Variants of an antibody Fv against a PaaI family thioesterase

The starting design was an antibody Fv modelled against a helix and neighbouring strands of a PaaI family thioesterase from Pseudomonadota. All structures, and all gains, losses and neutral effects described here, were computed rather than measured.

Target: MLDPAKLSDIEAIIAAQGAMRLIGVEVVRVERGETEFAVNFRPELSQQNGFFHAGIVSTLVDTAGGCAGVTAMPPGAGVLTVEFKLNLLAPADGERIVARAEVVKSGRTLTITQGRVFVYKNGVETLCALMQQTLISMPAKTVREPDSSK

Starting design: VH: EVQLVESGGGLVQPGGSLRLSCAASGFSILLRTYNWVRQAPGKGLEWVGEIKSRINGYTTHYAESVKGRFTISRDDSKNSLYLQMNSLKTEDTAVYYCARKLRPPISKKYTKEDAEPWGQGTTVTVSS VL: DIVMTQTPLSLSVTPGQPASISCKSSQSFNPGLFNLYLNWVLQKPGQSPQRLIYEVSNRFSGVPDRFSGSGSGTDFTLKISRVEAEDVGVYYCMQSDPPLTFGQGTKLEIK

Predicted starting complex, target first:
Amino acid sequence: MLDPAKLSDIEAIIAAQGAMRLIGVEVVRVERGETEFAVNFRPELSQQNGFFHAGIVSTLVDTAGGCAGVTAMPPGAGVLTVEFKLNLLAPADGERIVARAEVVKSGRTLTITQGRVFVYKNGVETLCALMQQTLISMPAKTVREPDSSK
Amino acid sequence: EVQLVESGGGLVQPGGSLRLSCAASGFSILLRTYNWVRQAPGKGLEWVGEIKSRINGYTTHYAESVKGRFTISRDDSKNSLYLQMNSLKTEDTAVYYCARKLRPPISKKYTKEDAEPWGQGTTVTVSS
Amino acid sequence: DIVMTQTPLSLSVTPGQPASISCKSSQSFNPGLFNLYLNWVLQKPGQSPQRLIYEVSNRFSGVPDRFSGSGSGTDFTLKISRVEAEDVGVYYCMQSDPPLTFGQGTKLEIK
Repeated sequence: MLDPAKLSDIEAIIAAQGAMRLIGVEVVRVERGETEFAVNFRPELSQQNGFFHAGIVSTLVDTAGGCAGVTAMPPGAGVLTVEFKLNLLAPADGERIVARAEVVKSGRTLTITQGRVFVYKNGVETLCALMQQTLISMPAKTVREPDSSK
Repeated sequence: EVQLVESGGGLVQPGGSLRLSCAASGFSILLRTYNWVRQAPGKGLEWVGEIKSRINGYTTHYAESVKGRFTISRDDSKNSLYLQMNSLKTEDTAVYYCARKLRPPISKKYTKEDAEPWGQGTTVTVSS
Repeated sequence: DIVMTQTPLSLSVTPGQPASISCKSSQSFNPGLFNLYLNWVLQKPGQSPQRLIYEVSNRFSGVPDRFSGSGSGTDFTLKISRVEAEDVGVYYCMQSDPPLTFGQGTKLEIK
């Protein structure tokens, strides 16, 4: 079972992201070193052929990976994505996408994650993307200080 | 272990108000959506409304029969859900349940921690 | 609003015999949004509702394998291969997303 403090850290990180609210993210699972996030299709999320836009796919799995990384970091630590590579393996043609992310290695400064995105159409699951990601941990003090006015 | 416990039910006159609580124990209400469901005596289950998590803007939706009279809220720091009922009518007489919305089905088989608990209910009687 | 219609509304079954309950929705669920798929709930006499089936056909933990669900589109079925005395109660189909919608219930009794 995930530490309540870690669950609170993950919730706060997601809640602060307007992009997650915009796409309608659903948190399916949060465990140590693993996350699973989902988004249901809407026309606003589509590209010109009616598939999920690749940007939506990348936003979901980037965030899933970032949150997976946070679960492996000290309490209250923040996270920034340094880089990620996304391979789009099939059209994201369906009613729902799910990003499954896991930590590969967590060091003092850098955390490496990987992720897979699946699209569901008529109950059929298709792997549509593969991600590898590098995260950098941020000091807990930076994360715990919300919008500061100068 | 994993429980939702409703409270605050009672006898109230038509036009009155009542506030129901739903306390979660053994798990956190963060990140999940919750429903209020009611059952009038001798009748079936009727959805009352829902409240989504903070990451989804605490968005609420209500059944047409209660819209404008009932307000659902939550206090994540107290691990609790609330149903404020105003302008009560005799047809609001029911047992009121809170329930956690089902986990998305693409996950592995449900465990005890993934249980979708219903509370045991609290009785509201609206009668003159 | 989506309307969920169950048939029959009442069922009397000899122990050991099969039972079947139909649920039809007034609108097609969004295909592939399996979190909108039909769920089944049992309310035993004097008890709170308990979940039986999610996503049309998946049993919750602890639900006997004599219960099975099937269906697609607007037509769904719950089957009990061999009814036992503990199966008495009211069975509801429900849609879990968008807002919950319940069928009228089917009362199962032992003959």

Residues were numbered sequentially along each chain. CDR-H1 and CDR-H2 lay against the target helix around Glu11, CDR-H3 reached across the strands bearing target Val28 and Tyr120, and CDR-L1 rested near target Glu95.

Step 1 introduced VH p.Leu30Asp in CDR-H1, where the leucine lay against target Ser8 and Glu11. The mutation was predicted to be strongly deleterious. The variant had no reliable placement, possibly because a carboxylate replaced nonpolar contact beside an acidic target residue.

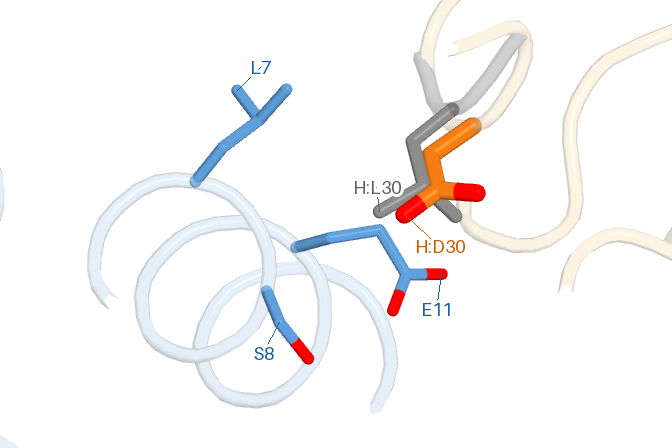
VH p.Leu30Asp overlaid on the earlier pose near target Leu7, Ser8 and Glu11, with the old side chain gray, the new one orange and target residues blue. In every panel, a dashed line is a polar contact in that particular model; the text goes by what most predictions agree on, which may be fewer bonds.

Step 2 replaced the same helix-facing leucine through VH p.Leu30Glu. This variant was predicted to bind far worse than the start. Its position was also uncertain, suggesting that extra length did not make an acid acceptable near target Glu11.

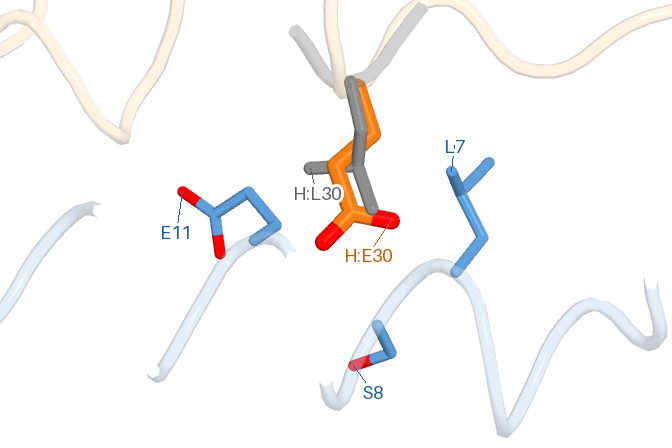
VH p.Leu30Glu overlaid on the earlier pose near target Leu7, Ser8 and Glu11.

Step 3 combined VH p.Leu30Gly, VH p.Ser107Arg and VL p.Phe34Tyr. The leucine met the target helix, the CDR-H3 serine grazed target Glu36, and the CDR-L1 phenylalanine had no consistent contact. The combination was expected to reduce affinity sharply relative to the start. No dependable binding mode emerged. Loss of the leucine would fit the preceding results, but its share could not be separated.

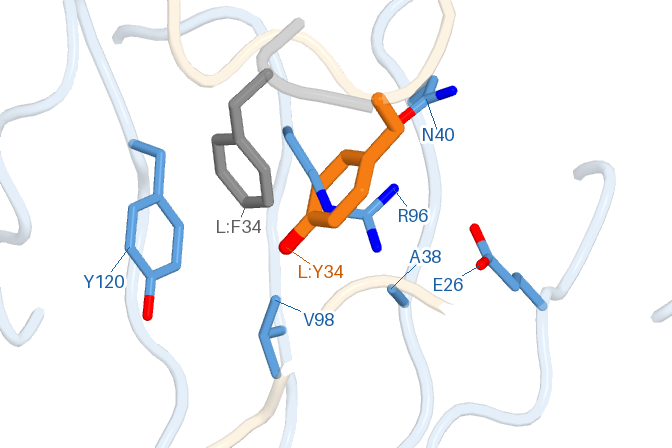
VL p.Phe34Tyr overlaid on the earlier pose, with target Asn40, Arg96 and Tyr120.

Step 4 joined VH p.Leu31Ile with VL p.Gly32Phe and VL p.Asn35Asp. The CDR-H1 leucine contacted target Leu7, Glu11 and Val27. In CDR-L1, the glycine brushed target Glu95, Asn122 and Gly123, while the asparagine had no stable partner. The set was predicted to destabilize the complex greatly, so the starting design was retained. The new contacts were unresolved; altered branching or added bulk might have spoiled the fit.

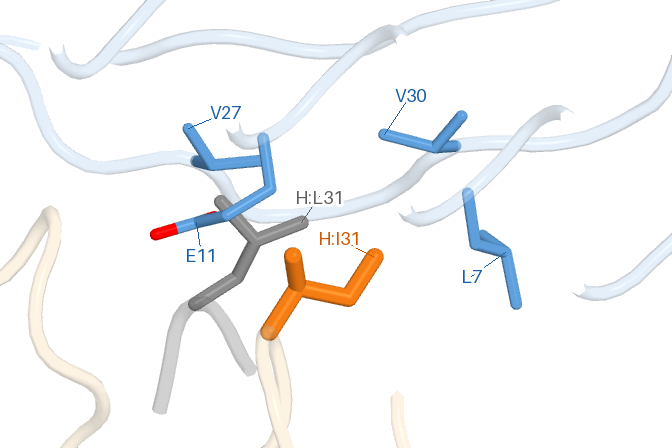
VH p.Leu31Ile with target Leu7, Glu11, Val27 and Val30.

Step 5 made VH p.Arg103Pro in CDR-H3, where the arginine hydrogen-bonded to the backbone of target Val28. The mutation was predicted to be beneficial and was carried forward. Proline rested against Val28, and VH Arg32 gained hydrogen bonds to the backbone of target Val27 and Val28. The compact ring may have restrained the loop and let that arginine reach the strand.

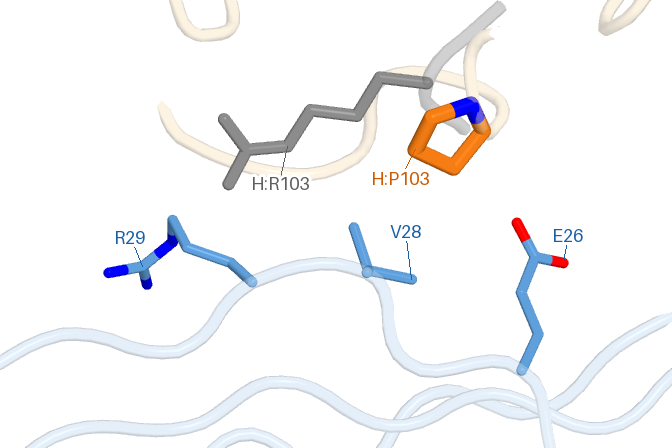
VH p.Arg103Pro with target Glu26, Val28 and Arg29.

Step 6 comprised VH p.Arg54Lys, VH p.Ile106Lys and VL p.Leu36Phe. The CDR-H2 arginine formed a salt bridge with target Glu11 and touched Ala15. The CDR-H3 isoleucine met target Val98 and Tyr120, and the CDR-L1 leucine skimmed target Arg96. Compared with the best design so far, the variant was predicted to bind much worse. It could not be placed reliably, and this step alone did not identify the cause.

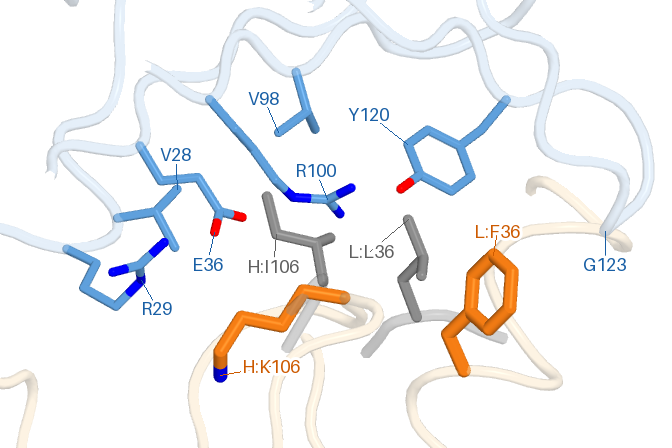
VH p.Ile106Lys and VL p.Leu36Phe with target Arg29, Val98 and Tyr120.

Step 7 tested VH p.Arg54Lys alone, at the salt bridge to target Glu11. It was predicted to be highly damaging and was not kept. The binding mode was again undefined, and this mutation could have accounted for the previous loss. Since lysine preserved the charge, arginine's reach or hydrogen-bonding geometry probably mattered.

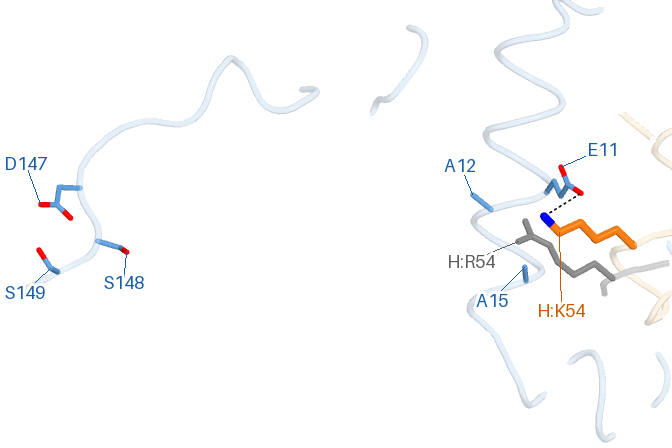
VH p.Arg54Lys with target Glu11, Ala12 and Ala15.

Step 8 isolated VH p.Ile106Lys, replacing the side chain that met target Val98 and Tyr120. The effect was predicted to be neutral, leaving the best design so far unchanged. Lysine lay against target Arg29 instead, suggesting that this position did not require a hydrophobic residue.

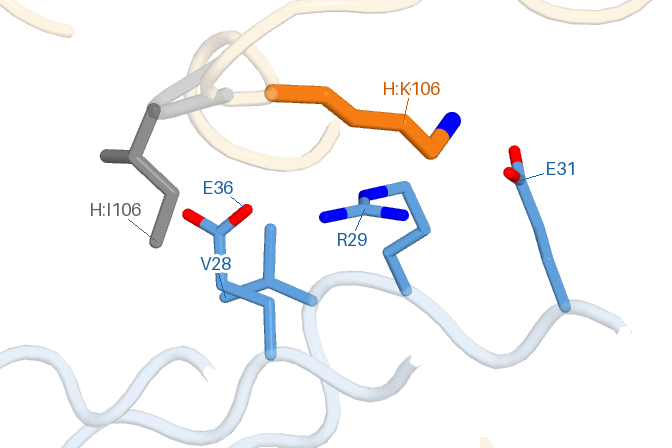
VH p.Ile106Lys near target Arg29, Glu31 and Glu36, with the earlier binder overlaid on the new pose.

Step 9 applied VH p.Ser107Gly to a serine in light contact with target Arg29, Glu36 and Arg100. Expected to enhance affinity, it was adopted. Glycine had no persistent contact, and VH Ile106 lost touch with target Val98, so the contacts did not explain the gain.

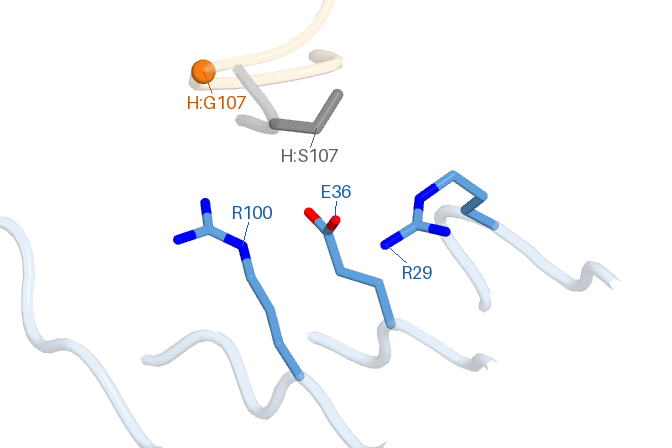
VH p.Ser107Gly with target Arg29, Glu36 and Arg100.

In step 10, VH p.Arg54Leu replaced the arginine that engaged target Glu11 and Ala15. It was predicted to be severely deleterious relative to the best design so far. No trustworthy placement was obtained. Leucine could not form the salt bridge, and together with the lysine result this pointed to a need for the guanidinium group.

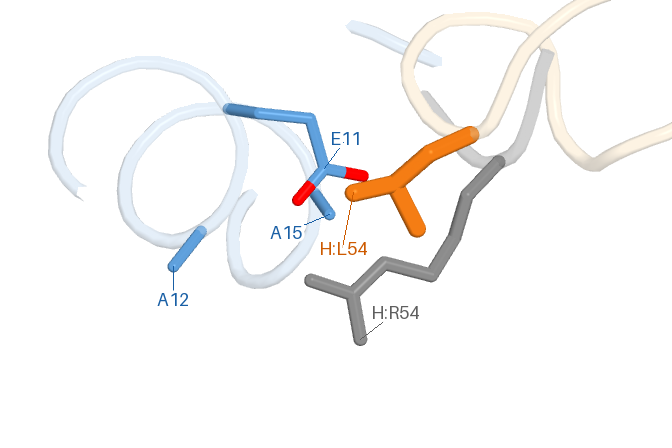
VH p.Arg54Leu overlaid on the earlier pose near target Glu11, Ala12 and Ala15.

Step 11 introduced VH p.Ser28Leu in CDR-H1, where serine only grazed target Leu7. The mutation was expected to reduce affinity greatly and was dropped. The resulting interface was uncertain; a larger side chain may have crowded the helix or reshaped the loop.

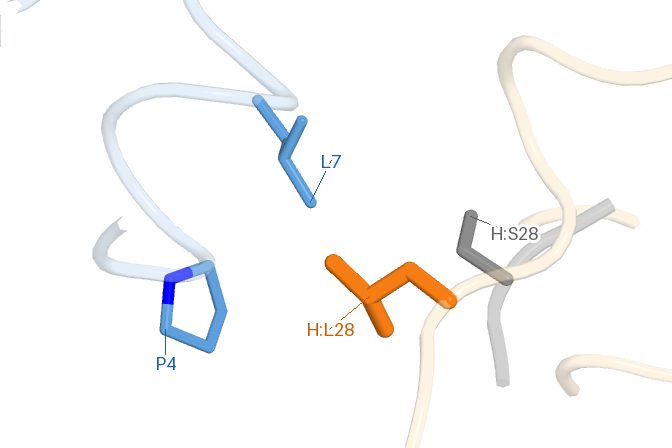
VH p.Ser28Leu with target Pro4 and Leu7.

Step 12 made VL p.Gly32Thr at the glycine bordering target Glu95, Asn122 and Gly123. The variant was predicted to bind far worse than the best design so far. Threonine pressed against target Asn122 and Gly123 and hydrogen-bonded to their backbone, while VH Ile106 regained target Val98. However, VL Tyr37 lost its hydrogen bond to target Arg96. The added side chain may have shifted CDR-L1 at a cost that outweighed the new contacts.

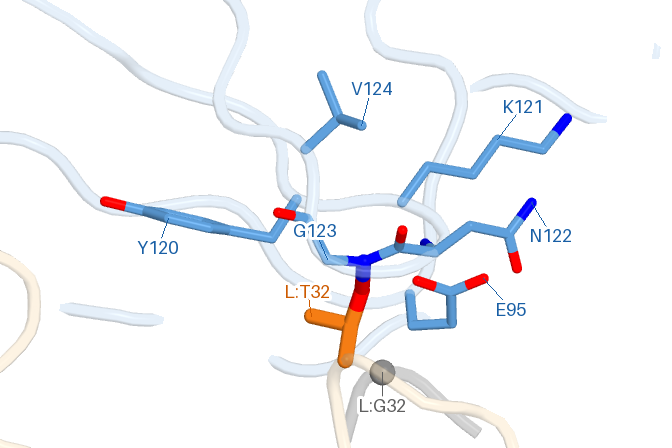
VL p.Gly32Thr with target Glu95, Tyr120, Asn122 and Gly123.

Step 13 introduced VH p.Pro105Ser in CDR-H3, where proline lightly touched target Val28 and Glu36. This was predicted to stabilize the complex and was retained. Serine kept the same marginal contacts, but VH Pro104 gained a backbone hydrogen bond to target Arg96, and VH Lys108 met target Arg29 and formed a salt bridge with target Glu31. VH Ile106 lost a backbone hydrogen bond to target Arg100. Removing the ring probably allowed neighbouring residues to settle differently.

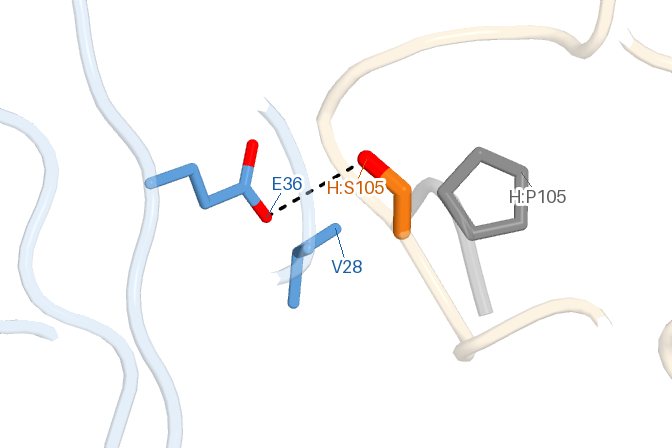
VH p.Pro105Ser with target Val28 and Glu36.

Step 14 combined VH p.Ile106Arg, VH p.Gly107Ser and VL p.Phe29Glu. The isoleucine lay against target Tyr120 and Glu125, while neither the glycine nor the CDR-L1 phenylalanine had a lasting contact. Together they were predicted to be advantageous and were kept. Arginine hydrogen-bonded to the backbone of target Gly123 and contacted Glu125. The restored serine hydrogen-bonded to target Glu36 and met Arg100, whereas the glutamate found no regular partner. Serine may have suited the altered loop better than it had before step 9, but no single mutation could be credited.

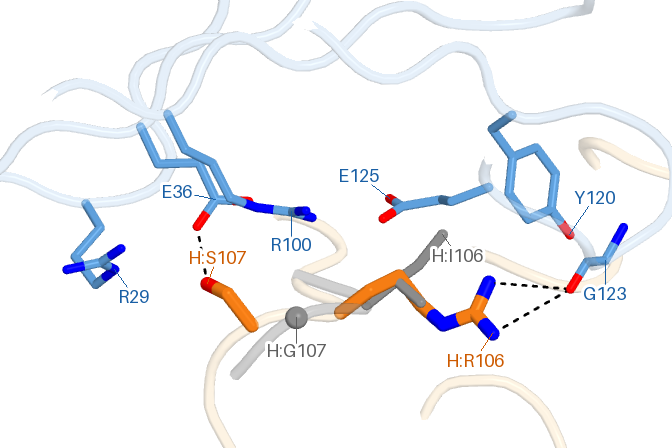
VH p.Ile106Arg and VH p.Gly107Ser with target Glu36, Arg100, Gly123 and Glu125.

The step 14 variant was the best overall, with a confidently modelled interface, and was predicted to bind far better than the start. It carried VH p.Arg103Pro, VH p.Pro105Ser, VH p.Ile106Arg and VL p.Phe29Glu.

Final design: VH: EVQLVESGGGLVQPGGSLRLSCAASGFSILLRTYNWVRQAPGKGLEWVGEIKSRINGYTTHYAESVKGRFTISRDDSKNSLYLQMNSLKTEDTAVYYCARKLPPSRSKKYTKEDAEPWGQGTTVTVSS VL: DIVMTQTPLSLSVTPGQPASISCKSSQSENPGLFNLYLNWVLQKPGQSPQRLIYEVSNRFSGVPDRFSGSGSGTDFTLKISRVEAEDVGVYYCMQSDPPLTFGQGTKLEIK

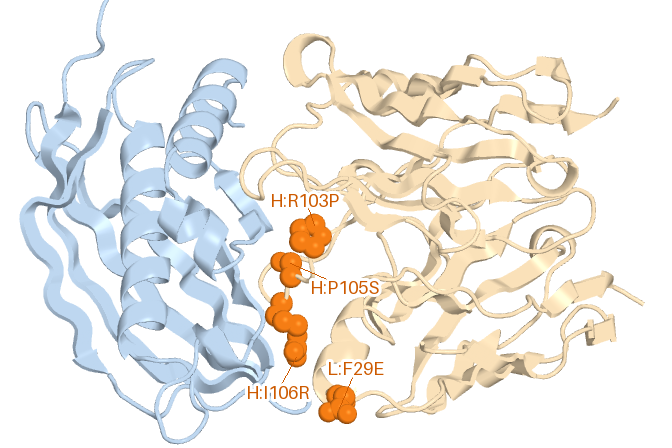
The final complex, with the target pale blue, the binder pale orange and side chains differing from the start as orange spheres.

At the target helix, the predictions favored nonpolar VH Leu30 and, specifically, arginine at VH 54 opposite target Glu11. VH Leu31 and Ile55 added nonpolar contact, although neither was varied alone. Across the strands, they favored proline at VH 103, with VH Arg32 bonding to the target backbone, and serine at VH 105. VH 106 accepted long basic side chains, and VH 107 suited glycine or serine, apparently depending on context. In CDR-L1, the favored arrangement kept VL Gly32 and the bond from VL Tyr37 to target Arg96. The predictions argued against acids at VH 30, lysine or leucine at VH 54, and added bulk at VH 28 or VL 32.